# An antibody Fv against the NgoFVII B3-like domain

Target, the C-terminal B3-like DNA-binding domain of a bacterial NgoFVII-type restriction endonuclease: MAELTLLTANGRMHSTGGLNWGSNALNHTRPYDSYIPIHIGFIRANPGLIDRKPPVQRILYFHWDDGTVMEVLFEGDGPDGYPKQIASAHHKDILGKYLRNRLGLPLNRRIEMADLISYGRTTVTIERIDALNYNVDFSV

Starting Fv: VH: QVQLQQSGAELMKPGASVKISCKSTGYTFTNDVVEWIKQRPGHGLEWIGEIIPALNETNYNEKFKGKATFTADTSSNTAYMQLSSLTFEDSAVYYCARIEENDYDDDSYYWGQGTSVTVSS VL: DIVMTQSPSSLSASLGGRVTITCKASQDIHKLLGWYQHRPGKGPRLLIHYADSLQPGIPSRFSGGGSGRDYSFNISNLEPEDIATYYCLQEALGYTFGGGTKLEIK

The two are predicted to dock like this:
Amino acid sequence: MAELTLLTANGRMHSTGGLNWGSNALNHTRPYDSYIPIHIGFIRANPGLIDRKPPVQRILYFHWDDGTVMEVLFEGDGPDGYPKQIASAHHKDILGKYLRNRLGLPLNRRIEMADLISYGRTTVTIERIDALNYNVDFSV
Amino acid sequence: QVQLQQSGAELMKPGASVKISCKSTGYTFTNDVVEWIKQRPGHGLEWIGEIIPALNETNYNEKFKGKATFTADTSSNTAYMQLSSLTFEDSAVYYCARIEENDYDDDSYYWGQGTSVTVSS
Amino acid sequence: DIVMTQSPSSLSASLGGRVTITCKASQDIHKLLGWYQHRPGKGPRLLIHYADSLQPGIPSRFSGGGSGRDYSFNISNLEPEDIATYYCLQEALGYTFGGGTKLEIK
């Protein structure tokens, strides 16, 4: 089990990335588009938890603590063939809407650090079940 | 190497306003946050607030609401802070920092050299 | 508002020595804390982010730790260029600096 941050590697709320990816229309995003970053430090600290990207992109499954099953992609180009972010498959705002609902927030506004602190955590707990499936806990 | 240049020292009278610039030269920021910090002699450092230039979004320390106003000109890669209704307590060195966000590695931090503002009658 | 209590306010130590500086937050800040060095005539310099992670290019003789409300910062093998004022900064709810610790080499 490992703690995967929702923040930048330096522990900051993203200005126009992460949970706020959809906040900047110049990124060619929809409102609520979001991703969870996969920092190089997380990959290094957790060998075998995140695979290198396969030749054909693969849908993976997040089994959330509230019983939600979400299709996700490990995407983006990190070093050594690793992905750099996790986004919901099919539509990137699925993850963003889901997390906003868990936080009790209105849609279409920026998420602030205070929202995560008030909720009680800035991370998710992630555990690999098998090649395609992960348990993910966002409970407090 | 310092990549941020702040405007020069200012000697001001009480009640005036001053505008401090923070210009990046040799590097263009596109997705950054600009932070402003006050260093008053004998009082350490205080965070004044920040601006996200791409969004024109600001966040002020409550203590500085109504005192500081942030703007940015992305075409000139310059951020500004205006201090209004100056008092002796506004005498300080003011720093800007620009933080370039990185999704994979650590964020990059760039600091200005500071701008001294002296308020005296 | 989160209050940061930094101790001590000043320190005197010998070259090659070791110093410890602490910061206590008024509430849990979830390791959202940085350590800054401020030398006269220069801008502040971030040394450590997220309580214990060194910035790129910062020597390993600087270290940090802690969680919850209680955080520490250490400099080992002190060098003359370490003469500065050191600050913690909480980043959980707004931004609050500690009062600072002025380090002198005797």

Binder residues carry H: or L: for the heavy or light chain, target residues have no prefix, and numbering is sequential along each chain. All structures and outcomes here are a model's predictions, plausible but untested by experiment.

The site is mostly loop, centred on T8 to T16. H:E35 and H:E50 start out paired with R12, while CDR-H3 reaches across Y35 toward I40 and P79. The light chain covers N10 and the helical residues M113, A114 and I117. Each candidate is compared with its parent, the best design so far.

## CDR-H3 and the surroundings of R12

The first candidate swaps Y to F at position H:104, D to E at H:105, E to I at L:91 and Y to E at L:95. H:Y104 lies against I40, G78, P79 and K84, L:Y95 hydrogen-bonds to R12, and the two acids only graze the target.

The modelled interface improves greatly, and this becomes the parent. L:E95 forms a salt bridge with R12, L:I91 packs against it and H:Y109 gains a hydrogen bond to it, although H:E50 loses its bridge. H:F104 adds a contact with I43. Better enclosure of the arginine is a plausible reason, but no swap can be credited alone.

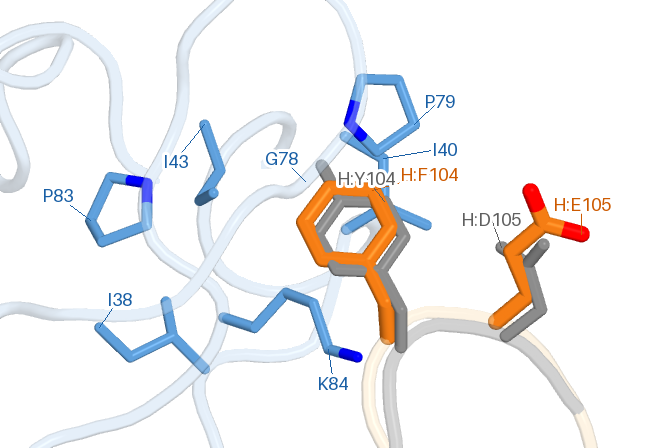
Y to F at H:104 and D to E at H:105 near I40, I43, P79 and K84, with old side chains gray, new ones orange and target residues blue. Each close-up shows one of several predicted models, with close polar atoms joined by dashes; some don't hold up in repeat predictions, and the text doesn't count them.

Next comes N to K at position H:102, where the asparagine brushes A9. The swap is predicted to be advantageous and is kept. The lysine has no lasting partner on the target, so the contacts do not explain the gain.

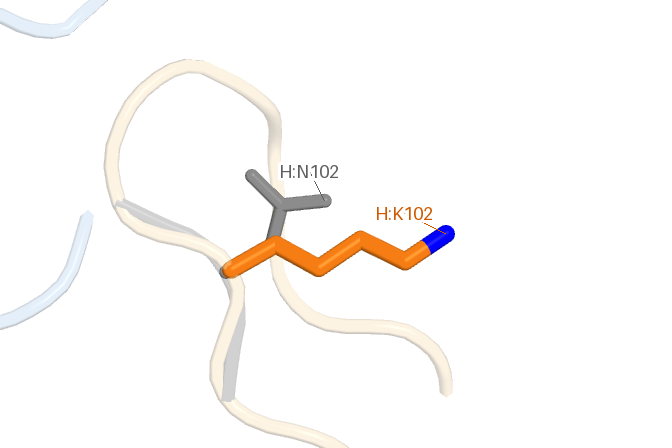
N to K at H:102, with no target residue near enough to draw.

Another candidate combines N to S at position H:31, A to L at H:54, F to Y at H:104 and D to Y at H:106. H:N31 hydrogen-bonds to T16, H:F104 occupies the I40 patch, and the other two make only glancing contact.

The modelled interface is about unchanged, and the parent stays. H:S31 bonds to S15 and T16 and H:L54 reaches L26, while H:Y104 keeps its backbone bond to I40 but loses its packing. Gains and losses may cancel.

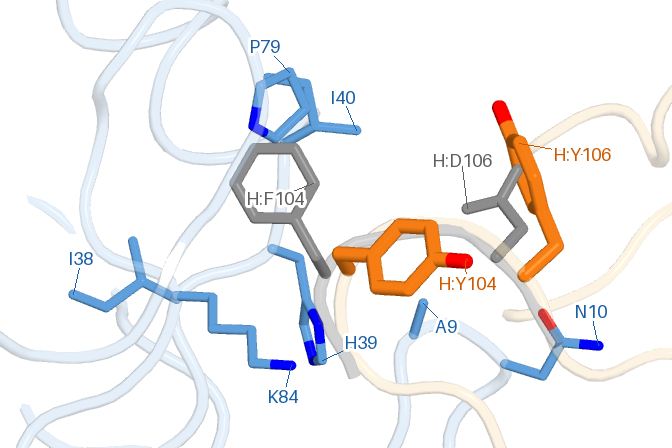
F to Y at H:104 and D to Y at H:106, with A9, N10, I40, P79 and K84.

## The I117 helix and the length of CDR-H3

L:H30 rests on I117. With H to R at position L:30, the modelled interface deteriorates, and the swap is dropped. The arginine hydrogen-bonds to the G120 backbone instead, while H:F104 loses I43 and L:L32 loses L7. The new polar contact apparently does not repay the lost packing.

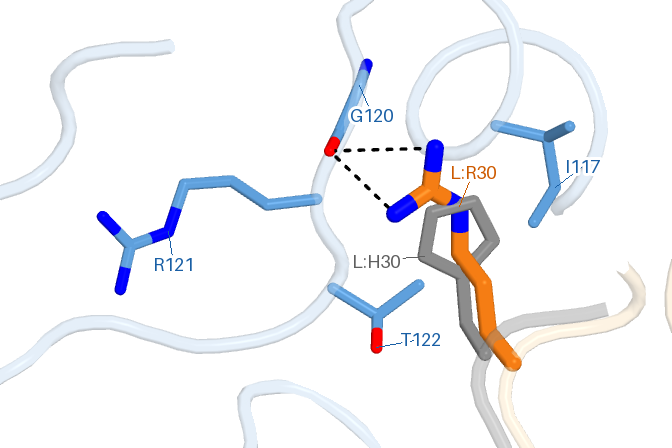
H to R at L:30, with I117, G120, R121 and T122.

The next candidate swaps F to L at position H:104, E to V at H:105, D to V at H:107 and Y to S at L:50. H:F104 holds the I40 patch and H:D107 hydrogen-bonds to T8 and N10, whereas the others merely skim the surface.

The set is predicted to be severely damaging and is discarded. The pose shifts: H:L104 moves to W21 and Y35, H:V105 meets P37 and K84, and H:V107 touches T8 and N10 without bonding. Losing two CDR-H3 anchors together probably lets the Fv slide.

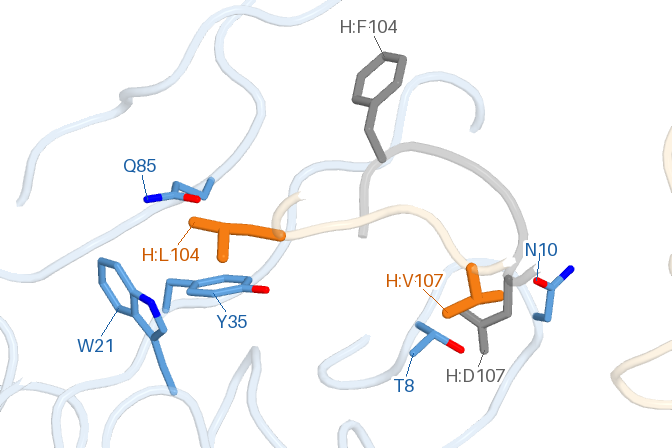
F to L at H:104 and D to V at H:107 near T8, N10, W21 and Y35, with the old binder laid onto the new pose.

D to I at position H:103 comes with D to E at H:106, Y to N at H:109 and L to D at L:93. In the parent, H:D103 hydrogen-bonds to H14, Y35 and H39, and H:Y109 to N10 and R12. L:L93 covers A114 and I117, and H:D106 is peripheral.

The modelled interface deteriorates sharply, so the parent stands. H:I103 finds new packing and a backbone bond to A9, but H:N109 and L:D93 disengage. The H:E35 bridge to R12 and the H:F104 bond to I40 also go, suggesting damage at several sites.

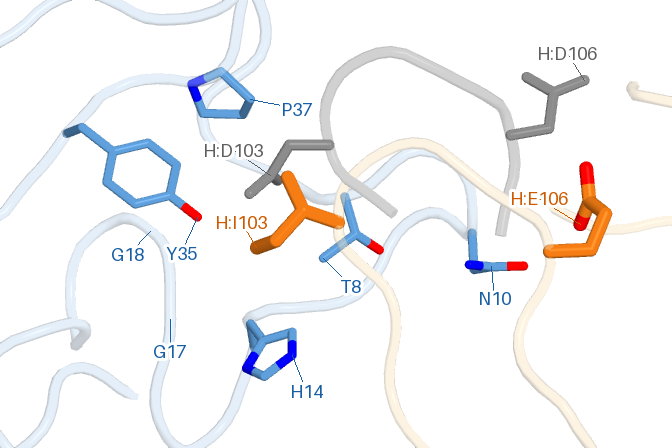
D to I at H:103 and D to E at H:106, with N10, H14, G17, Y35 and P37.

Two of those positions change again, with Y to R at position H:109, the partner of N10 and R12, and L to A at L:93, over A114 and I117. The pair is predicted to be highly damaging and is not kept. H:R109 puts positive charge beside R12, and L:A93 no longer reaches the helix. Repulsion, lost hydrophobic cover or both could be responsible.

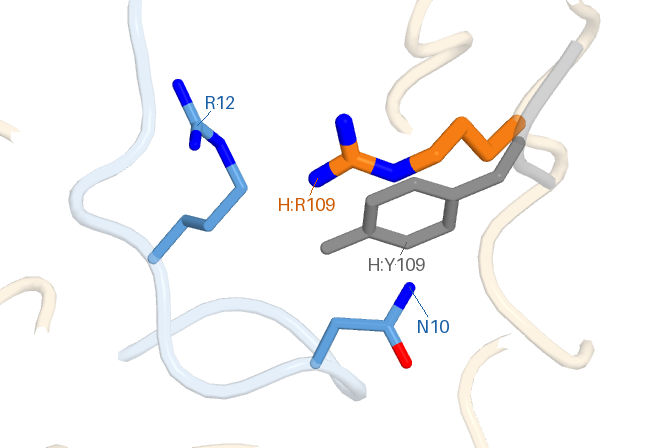
Y to R at H:109, with N10 and R12.

## Along the loop from T8 to T16

N to R at position H:31 replaces a hydrogen-bond partner of T16. It is predicted to be tolerated, without displacing the parent. The arginine only brushes S15 and T16, and H:D103 loses its bond to H14, so neither bond seems essential.

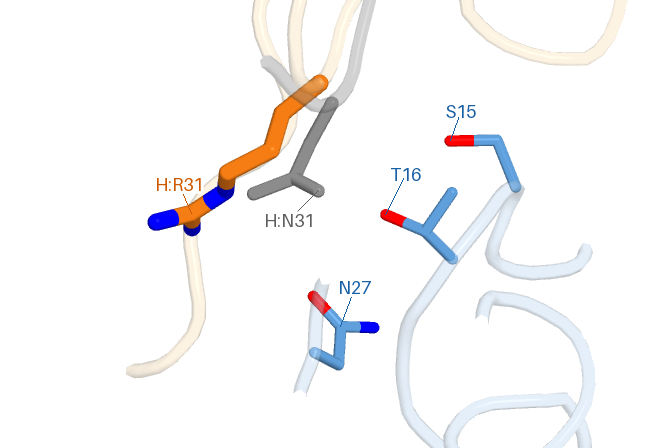
N to R at H:31, with S15, T16 and N27.

I to L at position H:52 is paired with H to L at framework position L:49. The isoleucine sits against S15, and the histidine both packs against N10 and hydrogen-bonds to it.

A large deterioration of the modelled interface rules the pair out. Both leucines keep the packing, but N10 loses its bonds to L:49, L:Q55 and the H:D107 backbone, even as H:D107 picks up the N10 backbone. Disruption of this polar network is the likelier cause, though the H:52 swap may contribute.

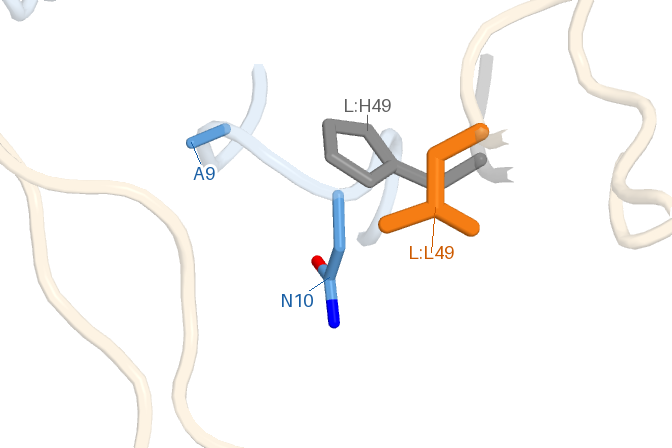
H to L at L:49, with A9 and N10.

The following candidate carries only D to R at position H:107, where the aspartate bonds to T8 and, through its backbone, to N10. This is predicted to be strongly damaging, and the aspartate stays. Arginine still lies against N10 but makes neither bond. A short hydrogen-bond acceptor seems to fit here, and a long cation may also be unwelcome near R12.

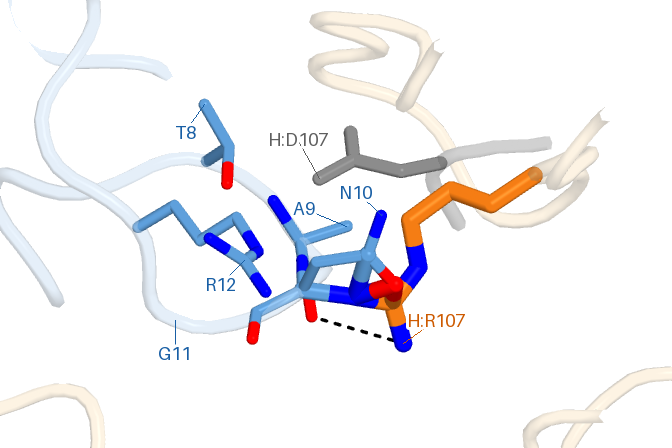
D to R at H:107, with the target loop from T8 to R12.

Next are D to Y at position H:32, L to K at H:55, E to D at H:105 and I to E at L:91. H:L55 contacts T16, N24 and R110, L:I91 contacts G11 and R12, and the two acids hardly reach the target.

The modelled interface deteriorates drastically, and the parent is retained. This candidate cannot be placed reliably on the target, so there are no contacts to interpret. Repulsion between H:K55 and R110 is only a guess.

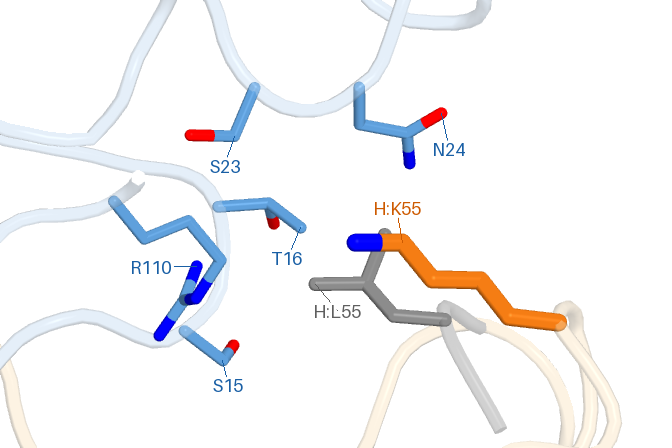
L to K at H:55 near T16, N24 and R110, with the candidate laid onto the parent's pose.

## The heavy chain around H14 and R12

E to L at position H:101 is combined with D to P at H:106. The glutamate lies against H14 and S15 and hydrogen-bonds to the serine's side chain and backbone, while the aspartate grazes A9 and N10.

The modelled interface improves, and both swaps enter the parent. H:L101 gives up the S15 bonds to pack against T8, R12 and H14, and H:P106 remains peripheral. Leucine may suit the nonpolar parts of those side chains and proline may stiffen the loop, but their effects cannot be separated.

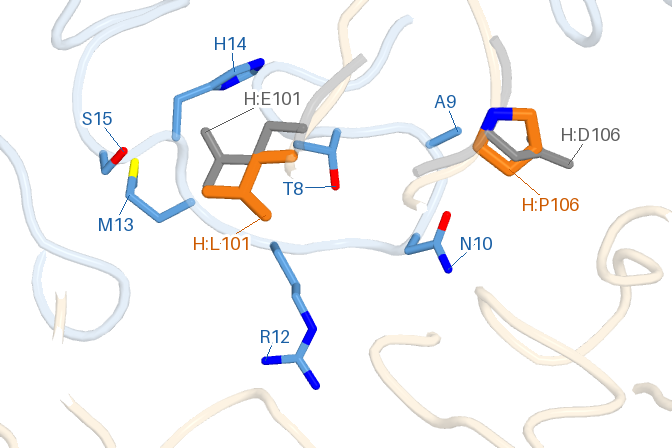
E to L at H:101 and D to P at H:106, with T8, N10, R12, H14 and S15.

This parent receives N to L at position H:31, E to Y at H:57, K to N at H:102 and D to H at H:103. H:N31 bonds to T16, H:E57 pairs with R110, H:K102 skims T8 and H14, and H:D103 bonds to H14, Y35 and H39.

Together they are predicted to be tolerated, but none is adopted. H:H103 preserves the Y35 and H39 bonds and adds packing on K84, while the T16 bond and R110 bridge disappear. Those edge contacts, and the earlier benefit of H:K102, may be dispensable here or offset by another swap.

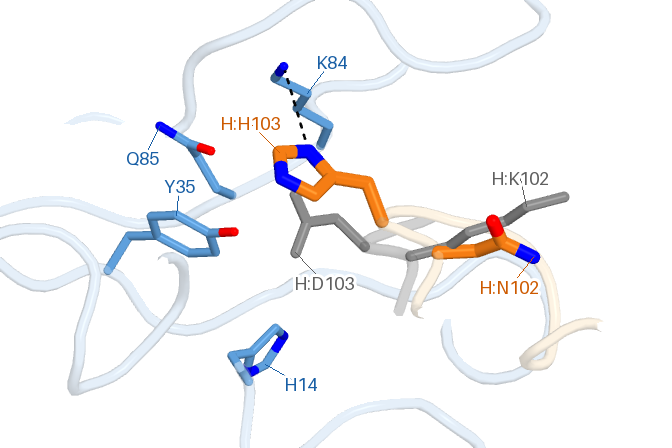
D to H at H:103 and K to N at H:102, with H14, Y35, K84 and Q85.

I to V at position H:99 shortens a side chain lying against R12. The modelled interface holds level, and the parent keeps isoleucine. Valine still reaches R12, which seems sufficient even though L:I91 loses its contact there.

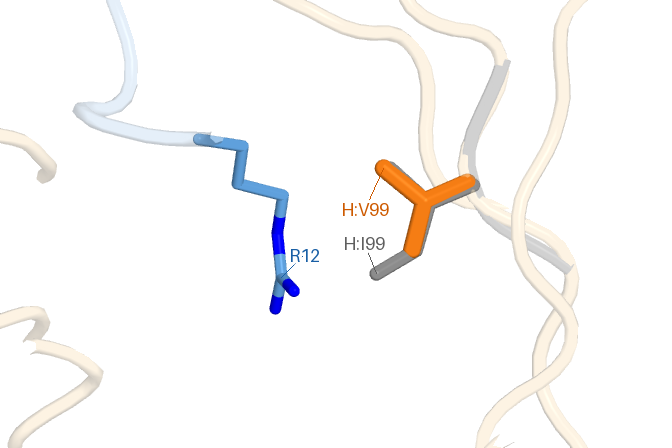
I to V at H:99, beside R12.

A further candidate swaps N to R at position H:31, E to I at H:57, D to P at H:107 and E to K at L:95. The old residues bond to T16, bridge to R110, bond to T8 and N10, and bridge to R12, respectively.

The combination is predicted to be very damaging and is set aside. L:K95 confronts R12 with a like charge, and H:P107 touches N10 without the aspartate's bonds. These two are the likeliest causes, since H:R31 and loss of the R110 bridge are tolerated in other candidates.

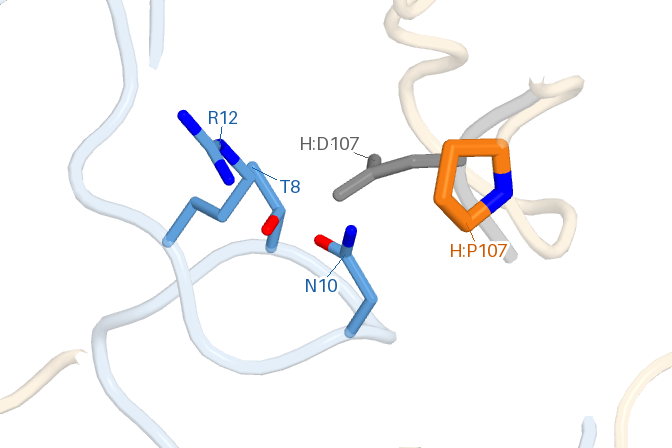
D to P at H:107, with T8, N10 and R12.

E to Q at position H:50 neutralizes an acid that now only grazes R12. The swap is predicted to be neutral and is not carried forward. Glutamine is equally marginal, and the charge is probably spare because H:E35 and L:E95 already pair with the arginine.

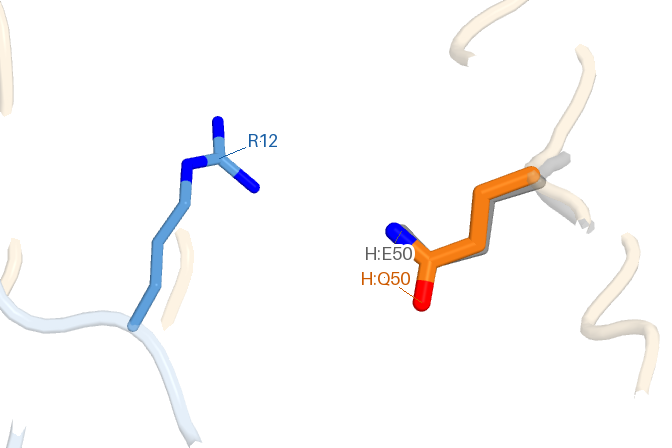
E to Q at H:50, beside R12.

## The I40 and I117 patches

F to W at position H:104 is tried with A to F at L:92. The phenylalanine sits among I40, I43, G78, P79 and K84, and the alanine touches I117.

The modelled interface deteriorates markedly, and neither swap is kept. H:W104 retains the backbone bond to I40 but packs only against P79 and K84. L:F92 still meets I117, while its neighbours lose L7, M113 and A114. Either ring may be too bulky for its site.

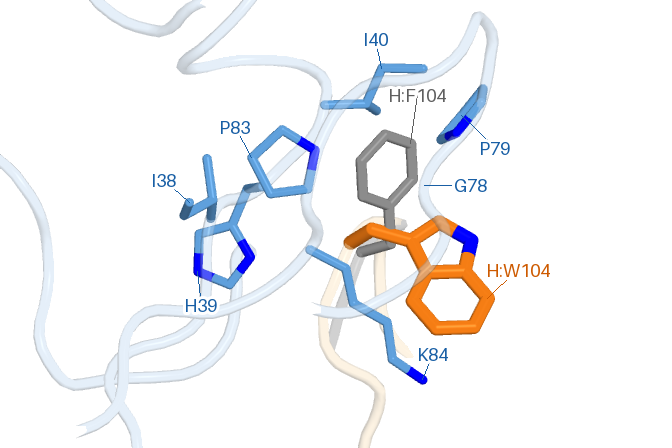
F to W at H:104, with I40, G78, P79 and K84.

## The whole interface

The best design, with a modelled interface far better than the starting one, is: VH: QVQLQQSGAELMKPGASVKISCKSTGYTFTNDVVEWIKQRPGHGLEWIGEIIPALNETNYNEKFKGKATFTADTSSNTAYMQLSSLTFEDSAVYYCARIELKDFEPDSYYWGQGTSVTVSS VL: DIVMTQSPSSLSASLGGRVTITCKASQDIHKLLGWYQHRPGKGPRLLIHYADSLQPGIPSRFSGGGSGRDYSFNISNLEPEDIATYYCLQIALGETFGGGTKLEIK

It carries H:L101, H:K102, H:F104, H:E105, H:P106, L:I91 and L:E95, and its interface is predicted with confidence.

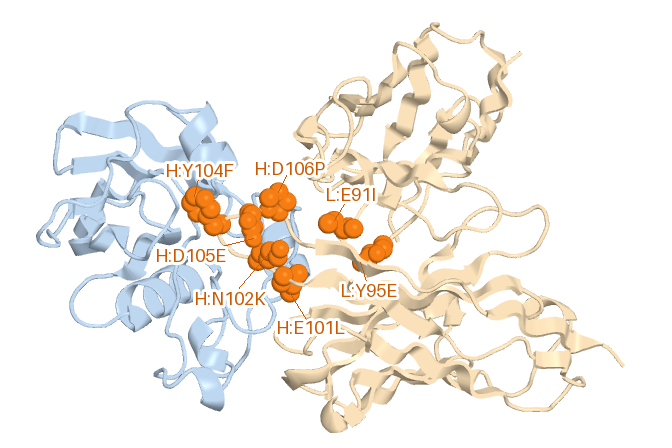
The final complex, with the target pale blue, the binder pale orange and side chains that differ from the start as orange spheres.

The predictions favor a binder that surrounds R12 with acids at H:35 and L:95, aliphatic side chains at H:99, H:101 and L:91, and a hydrogen-bonding tyrosine at H:109. Beside T8 and N10 they favor polar partners, most clearly aspartate at H:107, supported by L:H49 and L:Q55.

At the CDR-H3 tip they favor a residue at H:103 that can bond to Y35, such as aspartate or histidine, and a phenylalanine-sized ring at H:104 with its backbone bonded to I40. Over the I117 helix, the preferred packing comes from L:H30, a small L:A92 and a hydrophobic L:L93. Many of these preferences rest on combined swaps, and positions H:31, H:50 and H:57 appear more forgiving.

The changes to avoid, according to the predictions, are positive charge next to R12, nonpolar replacements in the N10 network, and large changes of size against the two hydrophobic patches.